The target is the glycine cleavage system H protein.

Target sequence: MSIPTDRTYSETHEWLKVEGDVLTIGLTSYAVDQLTDVTFAEMQPVGTEIGAGDSIGEVESVKTSSDVYSPVGGEIIEVNDEVESSPEILNSDPFEAGWLVKIKISDQGSLGDAMDAEAYSASIA

Starting nanobody, numbered sequentially along the chain: QVQLQESGGGLEQAGDSLRLSCAASGLTFSNGARGWFRQAPGKEREFVAYISSFSGRTYYTNSVKGRFTISRDNAKNTVYLQMNSLKPEDTAVYYCARIGQFFDYETGNGGAYWGQGTQVTVSS

Folding the sequences together gives this model.
Amino acid sequence: MSIPTDRTYSETHEWLKVEGDVLTIGLTSYAVDQLTDVTFAEMQPVGTEIGAGDSIGEVESVKTSSDVYSPVGGEIIEVNDEVESSPEILNSDPFEAGWLVKIKISDQGSLGDAMDAEAYSASIA
Amino acid sequence: QVQLQESGGGLEQAGDSLRLSCAASGLTFSNGARGWFRQAPGKEREFVAYISSFSGRTYYTNSVKGRFTISRDNAKNTVYLQMNSLKPEDTAVYYCARIGQFFDYETGNGGAYWGQGTQVTVSS
């Protein structure tokens, strides 16, 4: 699965897509591959205020778990309910159908330090 | 940066109970998964217990199942380990940790930040 070039990437393996003052976050195919078959996902609810660097949710397989982090602070304004009801979407389509949350940015945090696709691909090689 | 401080260790007799606490502090409220690990003299640090960020899911190493209980109080940003029916083999320095990515429940691999540890000694 190729690494999209229309977004940036964190060291904790979230993909980050900014449109105006809204950040969409999901997990990369690398992160999902480390988890193997995803069986559970739960994000913090719409309306939650988060700080930059906070965990915004958790994803689990049978034997493995990982938090999902946000580089920005702000308010969670959308959550992908399809992923919570059908977590296997993360395995099949992490970059599109597998988006997790949308955040209205109030604190840029470490967003400016995120990697482009080439740098991210090198970091996981 | 989250800072972790364990407390509650001490000298106990076999069969006693003890409750460990782990307070987390930093720039903002920490809501990530937590764990307890322990290291006996001359041995590698081993996983003891895990508690999830949000779901309340817990996992324990086999040697403590039924005796130890991990819990958290998010309002106090504190994690606890209730240790009942203590045995001499529970003697160790106990560390809390903020759990890192891709934590493996079976091997206990994971953990990003460690506290300084608190000594628990159980005499026969």

All structures and effects described here come from a computational model and remain unverified by experiment.

When Tyr50→Glu/Phe54→Ser is introduced into the starting nanobody, predicted binding weakens. In CDR2, Tyr50 hydrogen-bonds to target Ser65, and Phe54 lies against target Gln44, Ile56, Gly57 and Glu58. The glutamate only grazes Ser65, and the serine packs against target Glu42 alone. New polar contacts elsewhere apparently do not make up for the two rings.

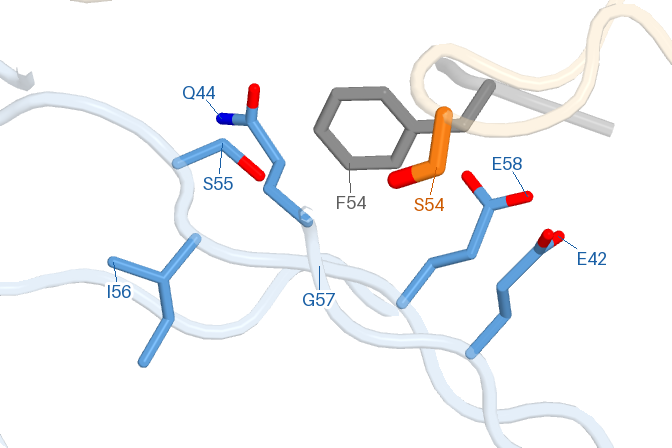
Phe54→Ser near target Gln44, Gly57 and Glu58, with the old side chain gray, the new one orange and target residues blue. Only one of the repeated predictions is pictured each time, with dashes for its possible hydrogen bonds; the discussion ignores those that don't recur across predictions.

The prediction for Ser55→Lys/Gln101→Ser is a loss. Binder Ser55 hydrogen-bonds to target Glu58 through both side chain and backbone, whereas lysine rests against target Glu42 instead. In CDR3, shortening Gln101 gives up its packing and hydrogen bond with target Thr12. Either loss could be responsible.

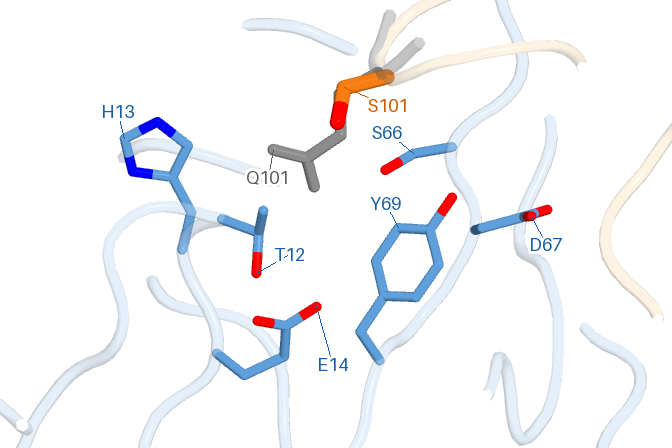
Gln101→Ser beside target Thr12 and His13.

The model suggests that Gln101→His/Phe102→Ser lowers affinity. Histidine keeps the Thr12 contacts and adds hydrogen bonds to target Ser66 and Asp67. Phe102, however, fills a largely nonpolar patch formed by target His13, Ala31, Gln34, Leu35 and Ser66, of which serine reaches only Ser66. Uncovering that patch probably outweighs the new bonds.

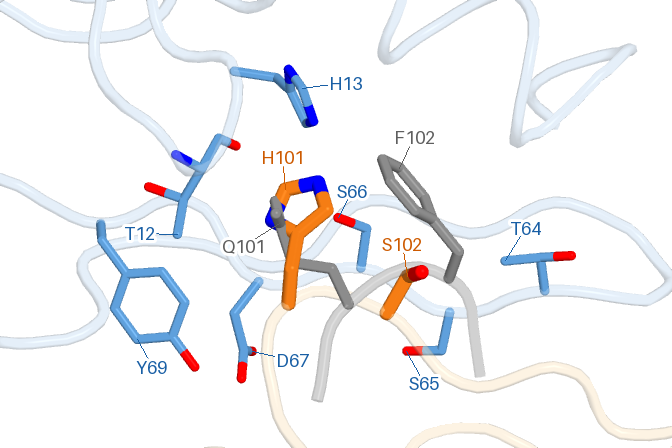
Gln101→His/Phe102→Ser with target Thr12, His13, Ser66 and Asp67.

With Ser55→Arg/Phe102→Tyr, modelled binding is weaker. Tyrosine keeps all the phenylalanine's contacts. Arginine forms salt bridges with target Glu42 and Glu84 but, like lysine, abandons the bonds to Glu58. That shared loss makes binder position 55 the likelier cause, although burying the tyrosine hydroxyl could also carry a cost.

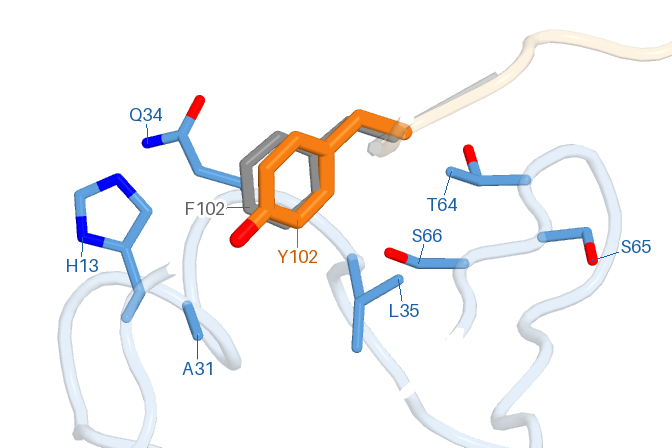
Phe102→Tyr among target His13, Ala31, Gln34 and Leu35.

For Phe102→Ile/Asp104→Asn, the computed result is essentially no change. Isoleucine loses several of the ring's contacts but still covers target Gln34 and Leu35 and adds Thr64, suggesting that an aliphatic group can serve here. Binder residue 104 only brushes target Lys63 in either form. The starting nanobody remains the working design.

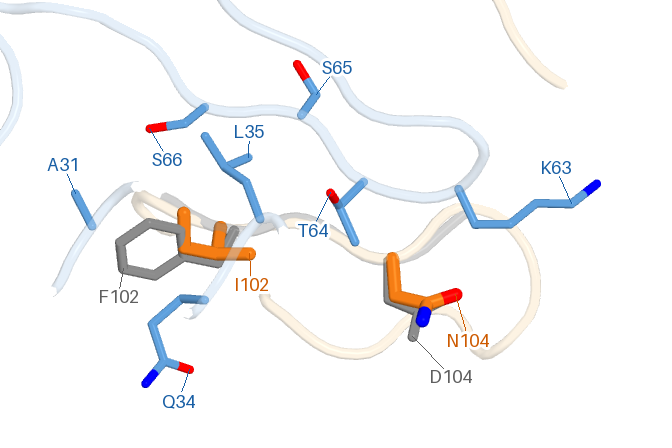
Phe102→Ile/Asp104→Asn near target Gln34, Leu35, Lys63 and Thr64.

Affinity is expected to fall with Phe54→His/Phe103→Lys. Histidine trades some packing for hydrogen bonds to target Gln44, Ser55 and Glu58. Lysine loses the backbone pairing of Phe103 with target Ser65, and nearby binder Tyr105 loses its bonds to target Glu60 and Lys63. A loosened CDR3 may explain the drop.

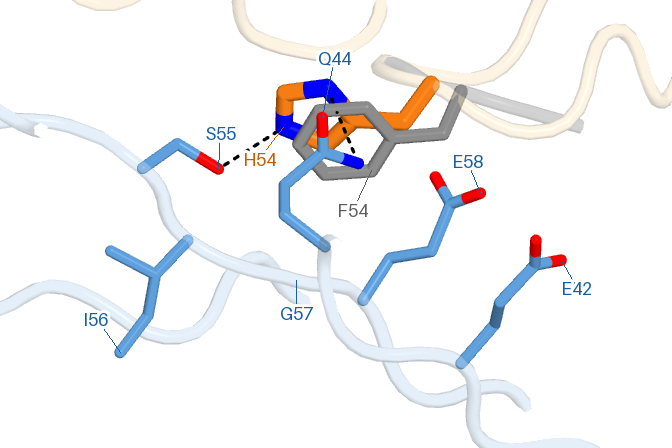
Phe54→His beside target Gln44, Ser55 and Gly57.

When Phe54→Tyr/Asp104→Leu is introduced, predicted binding stays about level. Tyrosine keeps a ring over target Gln44, Gly57 and Glu58 and adds hydrogen bonds to target Ser55, while leucine packs against target Lys63. Both seem tolerated, but the mutant is not carried forward.

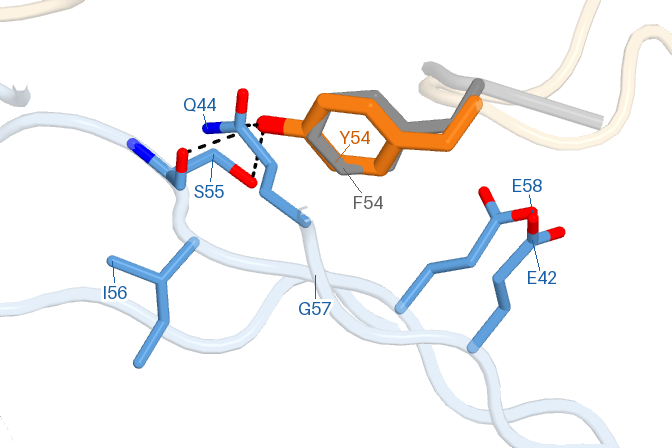
Phe54→Tyr over target Gln44, Ser55, Gly57 and Glu58.

The prediction for Asn31→Ser/Gln101→Leu is a gain. In CDR1, serine gives up the contacts of Asn31 with target Ser55. Leucine packs against target Thr12 without glutamine's hydrogen bond, and neighboring binder Phe102 gains a backbone bond to target Ser66. Nonpolar packing may suit this spot, though neither edit is tested alone. Both enter the working design.

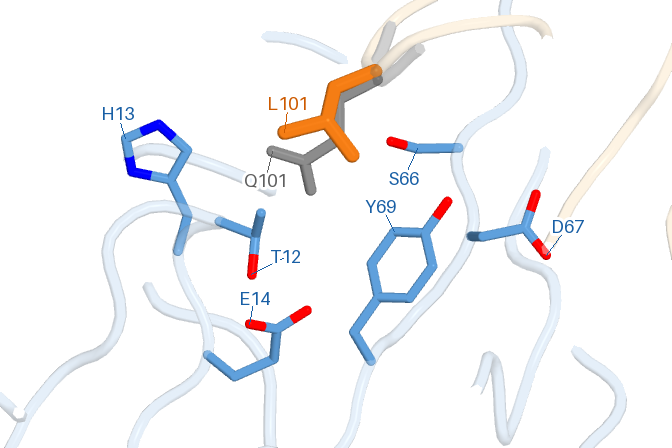
Gln101→Leu near target Thr12, Ser66 and Tyr69.

The model suggests that Phe54→Asp/Tyr59→Ser sharply lowers affinity, and it finds no reliable pose. In the working design, Phe54 spans target residues 42–44 and 56–58, and Tyr59 hydrogen-bonds to target Glu60. Aspartate would replace that broad contact with a negative charge near target Glu42 and Glu58, a plausible source of repulsion.

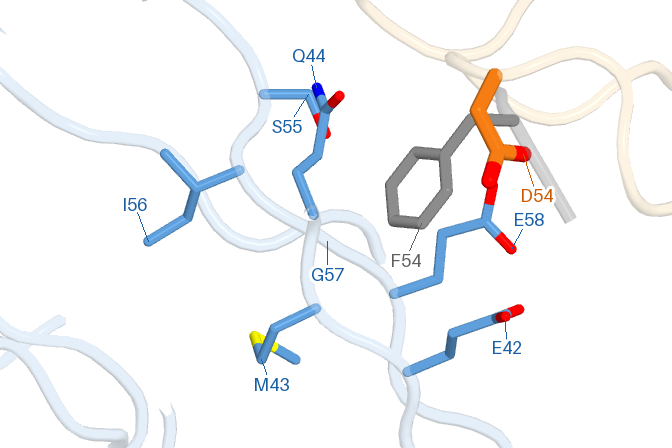
Phe54→Asp with target Glu42, Gln44 and Glu58.

With Ser31→Glu/Ser52→Thr, modelled binding is much weaker. Threonine gains packing and a hydrogen bond with target Glu58, which Ser52 hardly reaches, but binder Ser53 loses its side-chain bond to that residue. The new glutamate sits near target Asp54. Like charges and a disturbed CDR2 may both contribute.

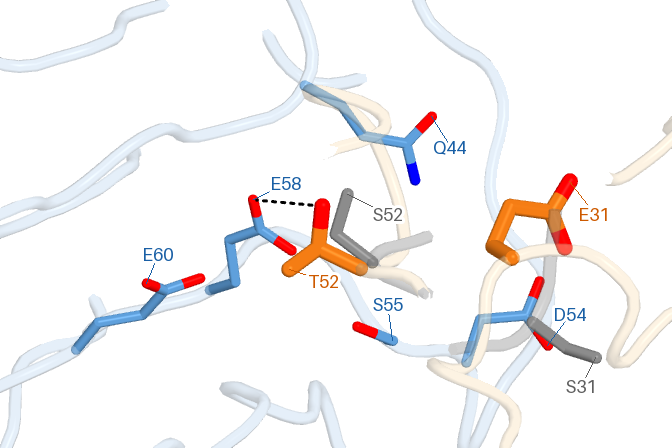
Ser31→Glu/Ser52→Thr near target Asp54 and Glu58, with the old binder laid onto the new pose.

For Gly32→Asn/Tyr105→Arg, the computed result is a gain. Asparagine hydrogen-bonds to target Tyr69, which glycine only skims. Arginine keeps the tyrosine's bonds to target Lys63 and Ser65, forms a salt bridge with Glu60, and bonds to the backbone of Ser61, Val62 and Thr64. Its several hydrogen-bond donors seem well matched to this loop's carbonyls, although the asparagine may share the credit. Both edits are kept.

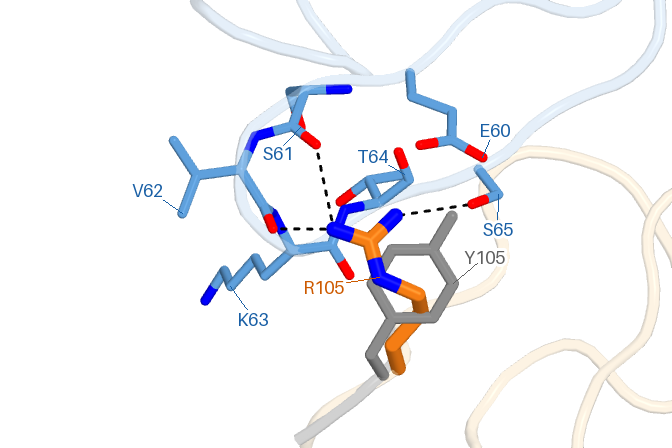
Tyr105→Arg along the target stretch from Glu60 to Ser65.

Affinity is expected to drop with Leu101→Ile/Glu106→Leu. Residue 101 of the binder still packs against target Thr12 and Tyr69, and residue 106 against target Lys63, so the local contacts explain little. Removing a negative charge near the lysine may matter, as may binder Phe54 losing hold of target Glu58.

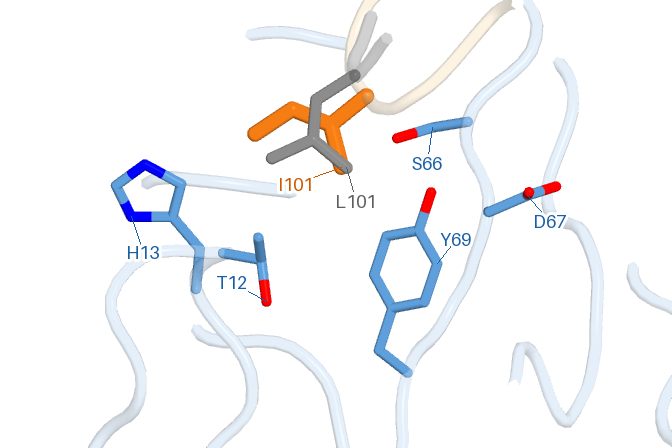
Leu101→Ile beside target Thr12 and Tyr69.

When Arg57→Leu/Phe102→Asn is introduced, predicted binding weakens greatly and no dependable pose emerges. Arg57 normally lies against target Phe40 and forms a salt bridge with Glu60, which leucine cannot do. Asparagine would put a polar group on the patch around target Leu35. The mutant probably removes two anchors at once.

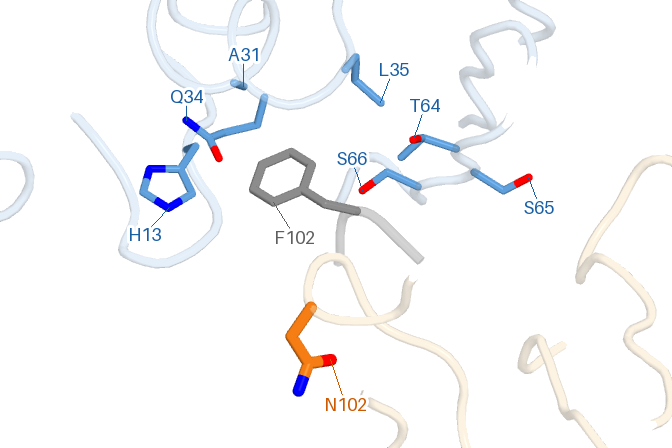
Phe102→Asn near target His13, Gln34 and Leu35, with the mutant laid onto the earlier design's pose.

The prediction for Arg34→Phe/Ala112→Ile is a gain. Neither position, in CDR1 and CDR3 respectively, makes steady contact with the target before or after, and binder Arg105 even loses its salt bridge to target Glu60. The contacts do not explain the result, though better packing within the nanobody is possible. Both edits join the working design.

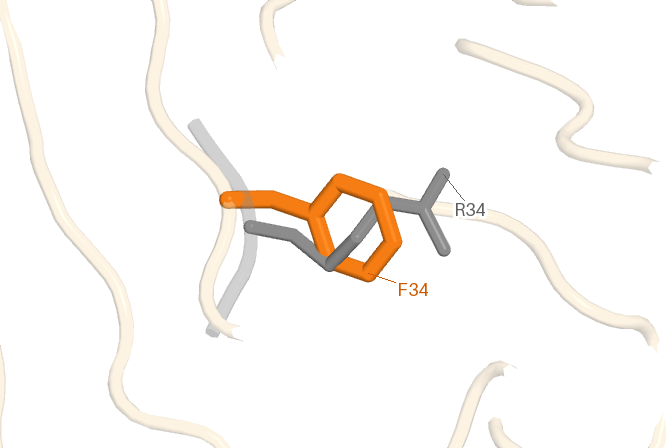
Arg34→Phe, with no target residue close enough to be drawn.

The model suggests that Gly100→Ala/Asp104→Leu leaves affinity far lower. Asp104 by now forms a salt bridge with target Lys63. Leucine removes it, and binder Glu106 also lets go of that lysine. The same edit seemed harmless before the bridge existed, so its cost may depend on context. Alternatively, alanine, which like glycine scarcely meets target Ser65, may strain CDR3.

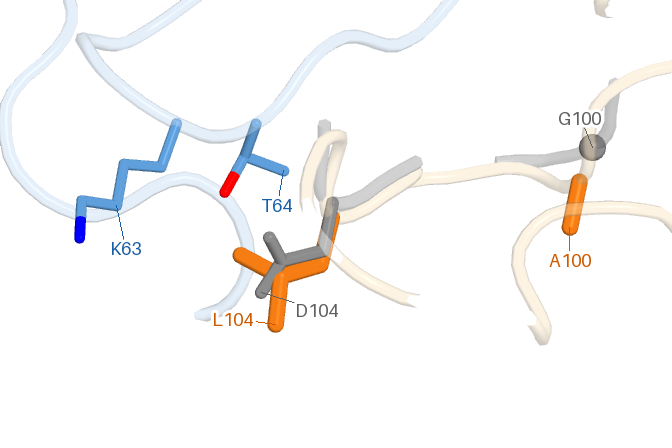
Gly100→Ala/Asp104→Leu with target Lys63 and Thr64.

With Ser52→Gln/Phe54→Ile, modelled binding declines. Glutamine gains packing against target Glu58, but binder Ser53 loses both its bonds there, echoing the disruption seen with threonine. Isoleucine loses the ring's contacts with target Glu42, Met43 and Glu58. The bonds around Glu58 appear sensitive to crowding.

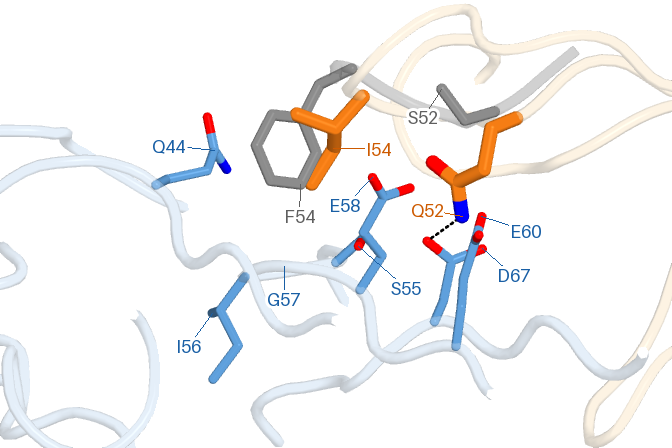
Ser52→Gln/Phe54→Ile near target Gln44, Gly57 and Glu58.

For Phe54→Met/Leu101→Asn, the computed result is a loss. Methionine keeps all the ring's contacts except target Met43, and asparagine adds a backbone-directed hydrogen bond to target Thr12 while retaining leucine's packing partners. The contacts say little, but a flexible chain and a polar amide may fit less well than the groups they replace.

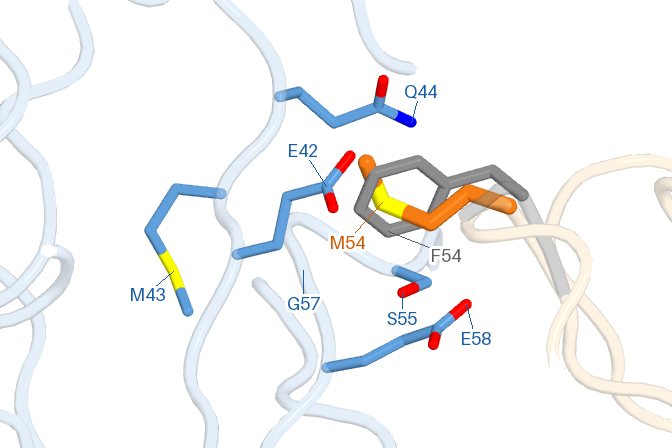
Phe54→Met over target Glu42, Met43, Gln44 and Glu58.

Affinity is expected to fall steeply with Phe103→Ile/Arg105→Pro. Isoleucine loses the backbone pairing with target Ser65, as lysine did. Proline, which has no hydrogen-bond donor, keeps none of the arginine's contacts with target residues 61–65. CDR3 probably loses much of its grip on this stretch.

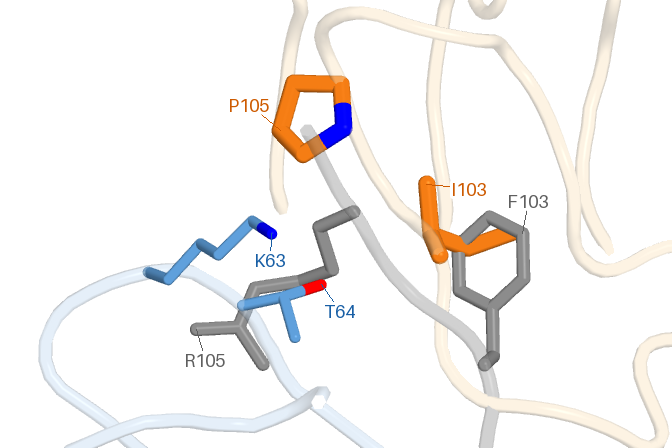
Phe103→Ile/Arg105→Pro near target Lys63 and Thr64, with the old binder laid onto the new pose.

The best design overall carries Asn31→Ser/Gly32→Asn/Arg34→Phe/Gln101→Leu/Tyr105→Arg/Ala112→Ile. It is predicted to bind far better than the start, with a confidently modelled interface.

Final sequence: QVQLQESGGGLEQAGDSLRLSCAASGLTFSSNAFGWFRQAPGKEREFVAYISSFSGRTYYTNSVKGRFTISRDNAKNTVYLQMNSLKPEDTAVYYCARIGLFFDRETGNGGIYWGQGTQVTVSS

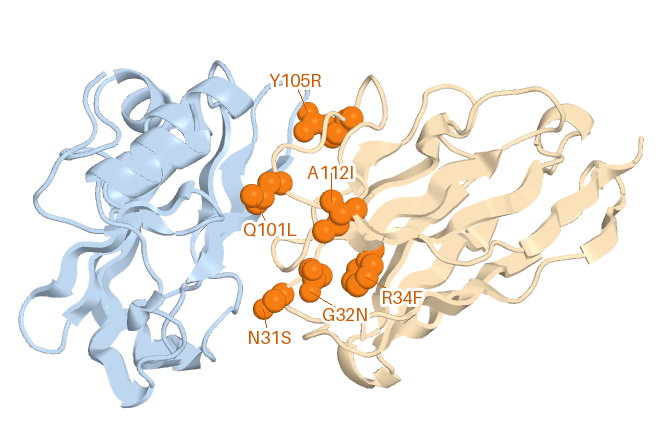
The final complex, with the target pale blue, the binder pale orange and side chains that differ from the start as orange spheres.

The predictions favor a binder that holds this target with CDR2 and CDR3 together, though paired edits make each position's role an inference. In CDR2, they favor phenylalanine or tyrosine at 54 over target Gln44 and Gly57. Serines at 53 and 55 supply the bonds to target Glu58, a small residue at 52 leaves them room, and Arg57 and Tyr59 engage target Glu60.

In CDR3, the preferred pattern is leucine at 101 against target Thr12 and Tyr69, a large hydrophobic side chain at 102 on the Leu35 patch, and Phe103 pairing its backbone with target Ser65. Arg105 bonds along the target's 61–64 loop, while Asp104 and Glu106 meet target Lys63. Away from the interface, binder Phe34 and Ile112 are favored as a pair.

The predictions argue against small polar residues at binder positions 54 and 102, long basic ones at 55, proline at 105, and acidic groups beside target Asp54 or Glu58. Extra hydrogen bonds or salt bridges seldom appear to pay when they come at the expense of established packing or the bonds around target Glu58 and Ser65.